# Reading a nanobody interface with a transglycosylase SLT domain

The target, a transglycosylase SLT domain-containing protein from Betaproteobacteria: MQAASHYSIPAELLVAIVRQEGGQVGKVYPRSHGTYFGPYQISDKWLSTFAKWGYDAKVLTHNACANVYAGAYVLAYYKAREPNWQRAIARYNVGSLDTPDRVDAGTRYARKVIGHWWNIYTKWTASANGK

The starting binder, a nanobody: QVQLQESGGGLVQAGGSLRLSCAASGRTSSIDFMGWFRQAPGTEREFVAAIDWDTGVTYYADSVKGRFTISIDKAKNTVYLQMNSLKPEDTAVYYCAAMVVSRSGRSTLYWGQGTQVTVSS

The two are predicted to dock like this:
């Protein structure tokens, strides 16, 4: 996961996020409050940011590497603005934590991602004799 | 470096309770999460519970929700696992873990030695 090291994001956390998002290369996900692209379900709210790097909606949808880099960037953006990983992960899902409903929804999302994050370590340490 | 020392394991009857403790030492200010895993013979080590060291937010596996409670005493650098309503299927070696995320983004887990919990029916 070169994207993870580029943005100083734990590779296991990026795997946990895509496991929770469940998106696919080549898929577009229209929702009531926006359109989302590819494996990391990148929101169309980021398109102006990524256009400066040549990452338009087509690239984000069909290029797996670009999609992973975009996901890593969004998480790093929020981590730079939050004091801990739990809040950064919550904002990946809900954008802001300015209302109790968004805090609740973001916290539920973050709990699932952090559970996946720890489970990834379980599989890795099982193969390394339980350390 | 972080060192972890567990205590509180033992034999207990089904329906009973145990409290596990894990004292952390070394570079404890770098810890992001503390947690508990367990491993029964012939199975993979499985996640049980974790707690965010800074915020106190807790995370539980579905199999233990409502029965197990993780908590911290930050002044003692200690994490606890209160296990209530124990079942024979909770029998396992329980491992304390600390997760540290470096400034470069590398995640490292530090493990305790494990403590045996045996639940008899």
């Amino acid at each position: 996961m070169q994207a993870a090291s580029h943005y100083s994001i734990p590779a296991e956390l990026l795997v946990a996020i895509v496991r929770q998002e469940g998106g696919q290369v080549g898929k577009v996900y229209p929702r009531s409050h926006g359109t989302y692209f590819g494996p990391y379900q990148i929101s169309d709210k980021w398109l102006s940011t990524f256009a400066k790097w040549g990452y338009d909606a087509k690239v984000l949808t069909h290029n797996a590497c670009a999609n992973v880099y975009a996901g890593a960037y969004v998480l790093a953006y929020y981590k730079a603005r939050e004091p801990n990983w739990q809040r950064a992960i919550a904002r990946y899902n809900v954008g802001s934590l300015d209302t109790p409903d968004r805090v609740d929804a973001g916290t539920r999302y973050a709990r699932k991602v952090i559970g996946h994050w720890w489970n990834i370590y379980t599989k890795w340490t099982a193969s390394a004799n339980g350390k | 470096q972080v060192q972890l020392q567990e205590s509180g394991g033992g034999l207990v009857q089904a329906g009973g309770s145990l409290r596990l403790s894990c004292a952390a030492s070394g570079r404890t200010s770098s810890i992001d999460f503390m947690g508990w895993f367990r491993q029964a013979p012939g199975t993979e080590r499985e996640f049980v519970a974790a707690i965010d060291w800074d915020t106190g937010v807790t995370y539980y596996a579905d199999s233990v929700k409502g029965r197990f409670t993780i908590s911290i005493d930050k002044a003692k650098n200690t994490v606890y696992l209160q296990m209530n309503s124990l079942k024979p299927e909770d029998t396992a070696v329980y491992y304390c873990a600390a997760m540290v995320v470096s400034r470069s983004g590398r995640s490292t887990l530090y493990w305790g030695q494990g403590t045996q919990v045996t639940v008899s029916s």

The site centres on a target helix bearing R111, I114, W117, W118, Y121 and T122, with W85 and the loop residue P10 nearby. Binder residues F33, F37, F47, A50, M99 and L109 gather around target W118. Numbering runs sequentially along each chain, without an antibody scheme.

All structures here are models, and every effect on binding is predicted from them rather than measured. Each variant is built on, and compared with, the best design so far, the incumbent.

## 1. S107->F

Binder S107, in CDR3, rests against target Y121 and hydrogen-bonds to it through the backbone. Is binding tighter or looser after S107->F?

Result: Looser, by prediction. The variant has no reliable pose, so its contacts are unknown. A phenyl ring may be too bulky here.

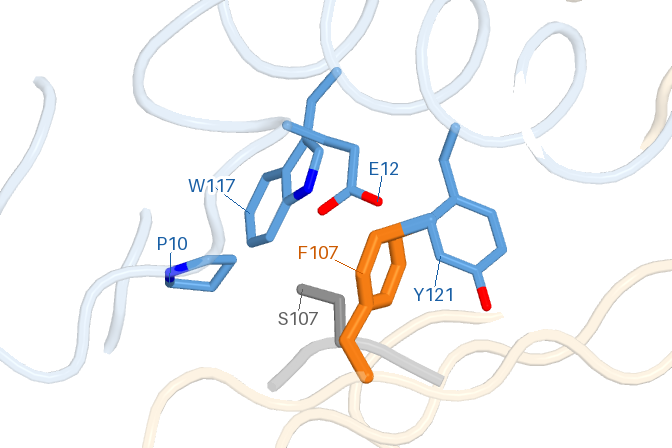
S107->F near target P10, E12, W117 and Y121, with the old side chain gray, the new one orange and target residues blue. These views use one predicted model apiece and draw its polar contacts as dashes; a bond that most other predictions lack is treated as absent in the text.

## 2. L109->F

Binder L109, also in CDR3, lies against target W118 and Y121. Does L109->F strengthen the binder's hold?

Result: No, predicted binding stays roughly where it was. F109 keeps both partners and adds a backbone hydrogen bond to Y121. This aromatic patch seems to accept more than one hydrophobic shape.

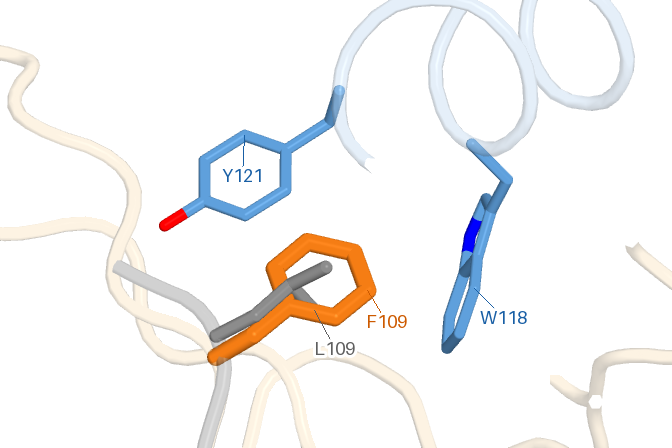
L109->F beside target W118 and Y121.

## 3. S107->G

Binder S107, with its packing and backbone bond to target Y121, now loses its side chain. Should S107->G be avoided?

Result: Yes, computed binding drops, and no convincing pose emerges. Glycine offers little packing surface and may leave the loop too flexible.

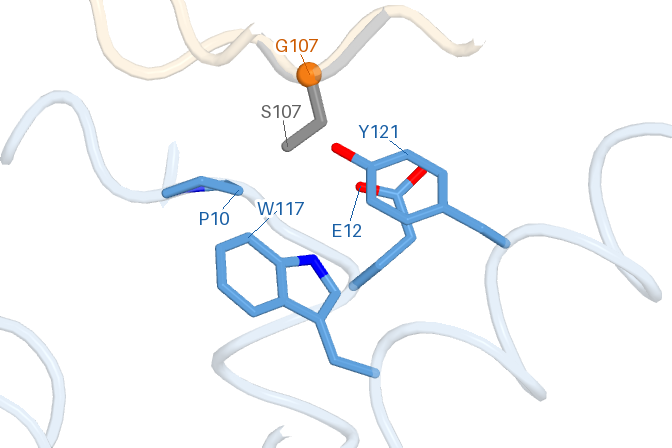
S107->G near target P10, E12, W117 and Y121.

## 4. Y59->S and G105->L

Binder Y59, in CDR2, leans on target R111 and I114, while G105, in CDR3, grazes target S8, I9 and P10. What do Y59->S and G105->L together do to the strength of the complex?

Result: They are predicted to weaken it, and the binder's placement becomes uncertain. One replacement removes a ring and the other adds bulk to a loop, but this variant cannot separate their effects.

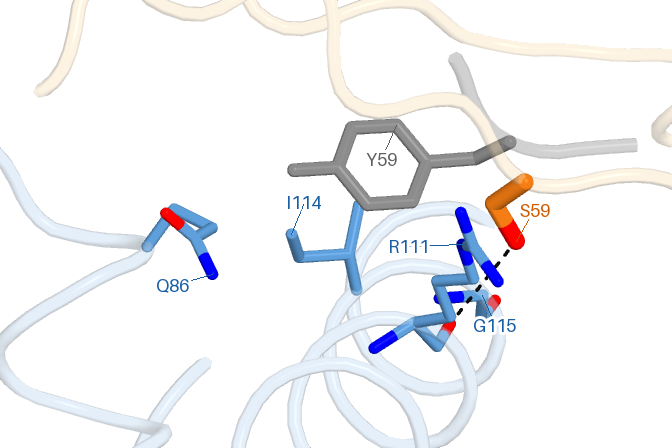
Y59->S near target Q86, R111, I114 and G115.

## 5. V101->I

Binder V101, in CDR3, nestles among target P10, W85 and W117. Consider V101->I: does it raise, lower or preserve binding?

Result: It lowers predicted binding, leaving no trustworthy pose. Isoleucine is only one carbon larger, which suggests that valine already fills the available space.

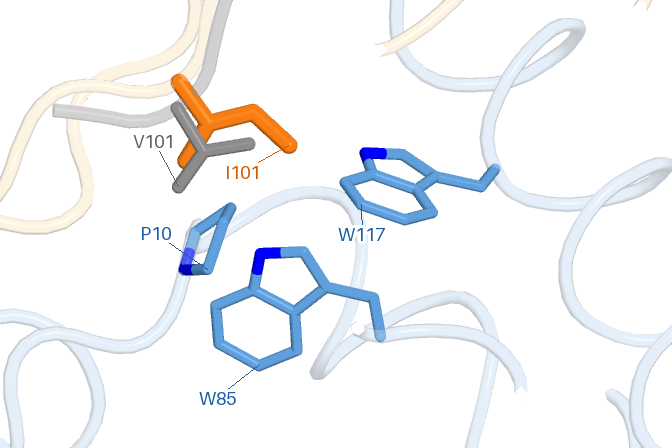
V101->I among target P10, W85 and W117.

## 6. D32->Q

Binder D32, in CDR1, only brushes target W85. Up, down or flat: where does binding go after D32->Q?

Result: Down, in the model, with no dependable pose. Glutamine is longer and uncharged, but so faint an original contact does not explain the loss.

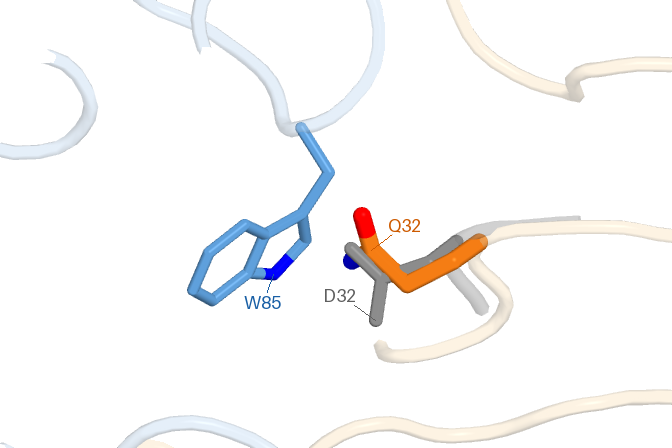
D32->Q beside target W85.

## 7. S104->R

Binder S104, in CDR3, makes a glancing contact with target S8. Is binding tighter or looser after S104->R?

Result: Looser, as computed, and the pose is unresolved. A long, charged side chain may be hard to accommodate at this edge.

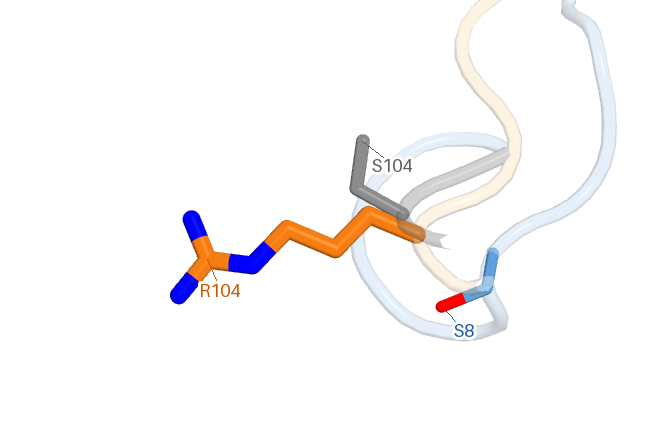
S104->R beside target S8.

## 8. L109->I

Binder L109, against target W118 and Y121, becomes its beta-branched isomer. Does L109->I strengthen the binder's hold?

Result: Yes, it strengthens predicted binding, and this variant becomes the incumbent. I109 keeps both partners and gains a backbone hydrogen bond to Y121, while binder S107 loses its own. Binder W111 now reaches target T122. Phenylalanine made the same backbone bond without benefit, so a subtle shift in packing is the likelier cause.

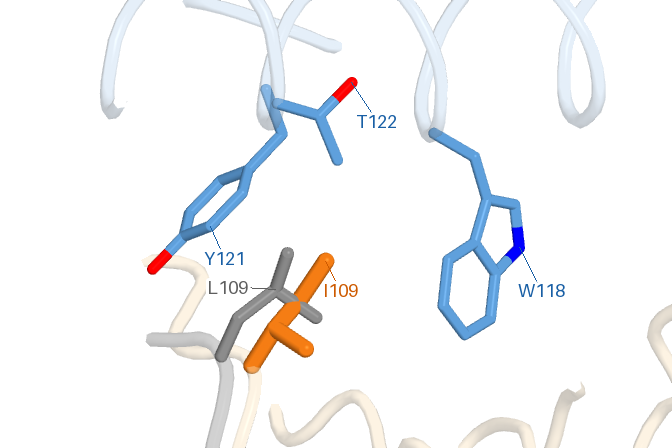
L109->I near target W118, Y121 and T122.

## 9. Y59->S

Binder Y59, which lies against target R111 and I114, is now replaced alone. Should Y59->S be avoided?

Result: No, it boosts modelled binding and joins I109 in the incumbent. S59 hydrogen-bonds to the backbone of target R111. Binder F33 gains packing with target W85, and binder D52 and T55 engage target Q86, the latter by a hydrogen bond. The smaller residue plausibly lets CDR2 settle closer. This casts suspicion on G105->L in variant 4, although position 109 also differed there.

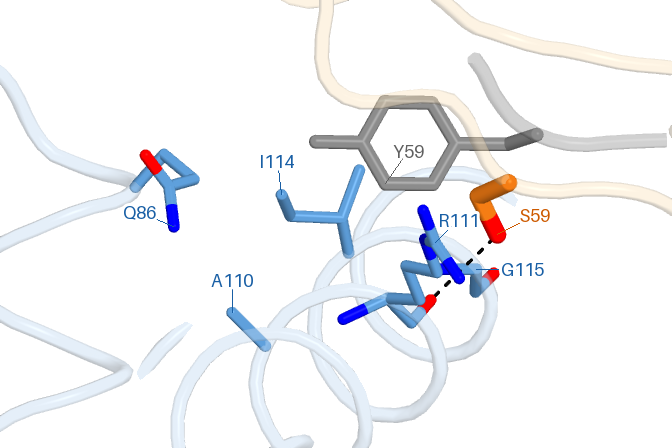
Y59->S near target Q86, A110, R111, I114 and G115.

## 10. G35->M

Binder G35, at the end of CDR1, is only just in reach of target W118. What does G35->M do to the strength of the complex?

Result: It weakens it greatly in the prediction, and no credible pose remains. Glycine probably leaves room for the tryptophan ring, room that methionine would occupy.

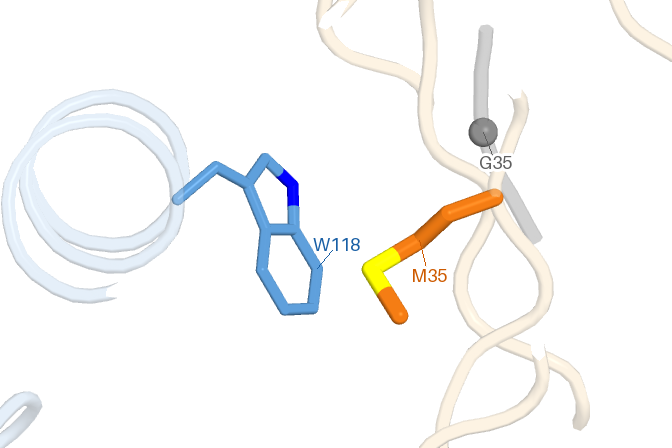
G35->M beside target W118.

## 11. D52->S and I109->L

Binder D52, in CDR2, touches target Q86. Binder I109 contacts target W118 and Y121, with a backbone hydrogen bond to the latter. Consider D52->S with I109->L: does the pair raise, lower or preserve binding?

Result: It raises predicted binding, and both replacements enter the incumbent. Each position keeps its contacts. Binder T55 now packs against target Q86, binder T58 hydrogen-bonds to target R111, and binder S59 meets target I114. The gains cluster in CDR2, hinting that a small, neutral residue suits position 52, but neither replacement is tested alone on this background.

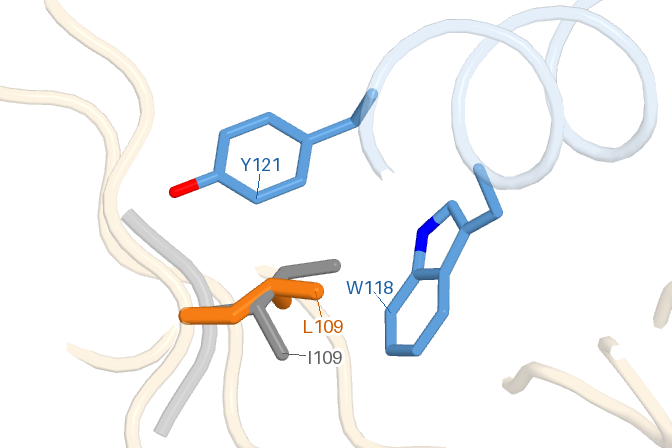
I109->L beside target W118 and Y121.

## 12. S107->A

In the incumbent, binder S107 again has both its packing and its backbone hydrogen bond with target Y121. Up, down or flat: where does binding go after S107->A?

Result: Up, by prediction, giving a new incumbent. A107 trades Y121 for target P10. Binder F37 and M99 pick up Y121, and binder E44 forms a salt bridge with target K123. Binder L109 loses its contact with W118 and its backbone bond to Y121. A methyl group may suit the nonpolar proline where phenylalanine offers too much and glycine too little, though those were tried on the starting design.

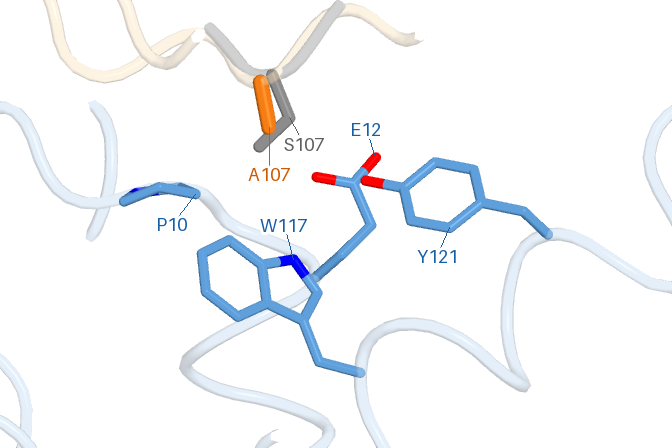
S107->A near target P10, E12, W117 and Y121.

## 13. V101->M

Binder V101 still sits among target P10, W85 and W117. Is binding tighter or looser after V101->M?

Result: Far looser, as modelled. M101 touches the same residues, but the salt bridge from binder E44 to target K123 disappears. The contacts alone hardly explain so large a fall. As with isoleucine, extra bulk may displace the binder.

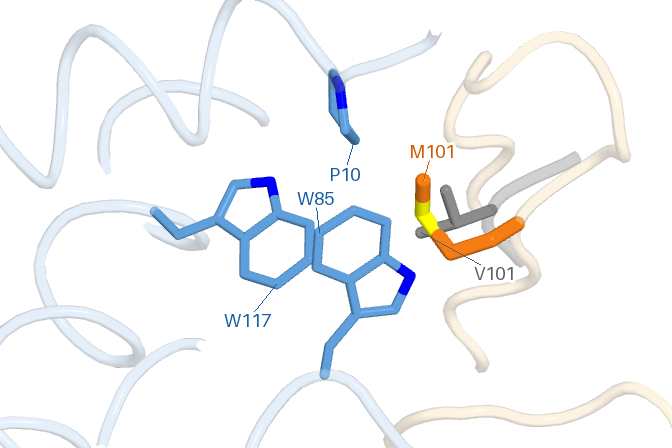
V101->M among target P10, W85 and W117.

## 14. S59->N

Binder S59 now hydrogen-bonds to the backbone of target R111 and G115 and rests on target I114. Does S59->N strengthen the binder's hold?

Result: No, predicted binding gets weaker. N59 retains only the bond to R111. Binder S52 parts from target Q86, binder T58 loses a hydrogen bond to R111, and the salt bridge to target K123 breaks. Asparagine, like tyrosine, may hold CDR2 too far from the helix.

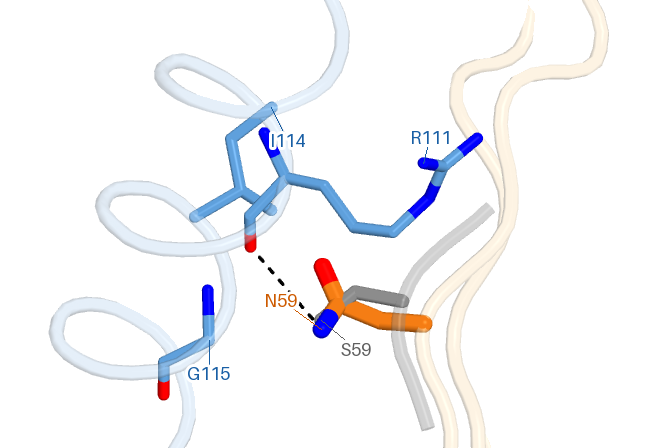
S59->N near target R111, I114 and G115.

## 15. R103->Y

Binder R103, in CDR3, skims target S8. Should R103->Y be avoided?

Result: Not necessarily; it is predicted to be about neutral, and the incumbent stands. Y103 is just as marginal to S8, so this side chain probably contributes little.

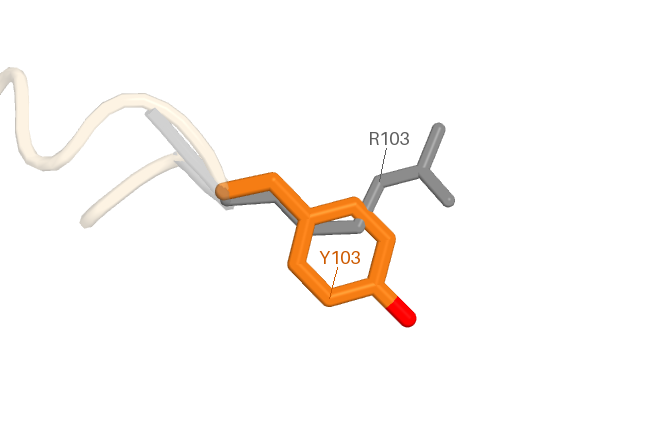
R103->Y, with no target residue close enough to be drawn.

## The best design

The best design is variant 12: QVQLQESGGGLVQAGGSLRLSCAASGRTSSIDFMGWFRQAPGTEREFVAAISWDTGVTSYADSVKGRFTISIDKAKNTVYLQMNSLKPEDTAVYYCAAMVVSRSGRATLYWGQGTQVTVSS

It carries D52->S, Y59->S and S107->A, with leucine restored at 109. Its modelled interface is confident, and its predicted binding is far better than that of the start.

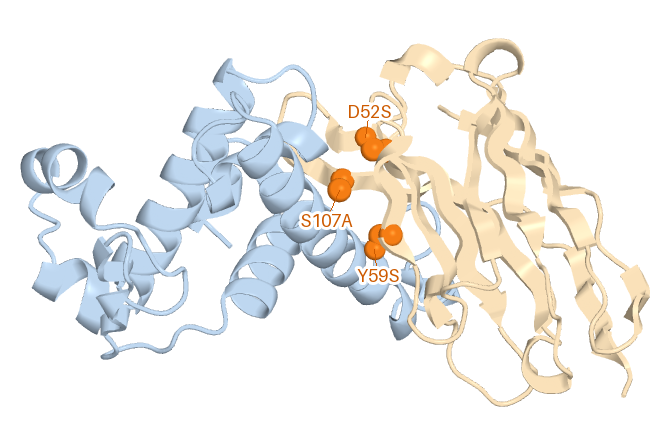
The whole final complex, with the target pale blue, the binder pale orange and side chains that differ from the start as orange spheres.

## What this target wants

The predictions favor a hydrophobic cradle for target W117, W118 and Y121, built from binder F33, F37, F47, A50, A97, M99 and L109. Most of these were never varied, so their role is read from contacts. Position 109 accepts leucine, isoleucine or phenylalanine, with isoleucine ahead on the starting design.

Elsewhere the predictions favor small side chains: glycine at binder 35 beside target W118, valine at 101 among target P10, W85 and W117, and alanine at 107 against P10. Serine at binder 59 bonds to the target helix backbone, and serine at 52 is supported less directly. Polar contacts border this core, linking binder T55, T58 and E44 to target Q86, R111 and K123 respectively.

The models argue against enlarging binder positions 35, 59 and 101, against glycine or phenylalanine at 107, and against D32->Q, S104->R and probably G105->L. A residue that makes little contact is not necessarily free to change.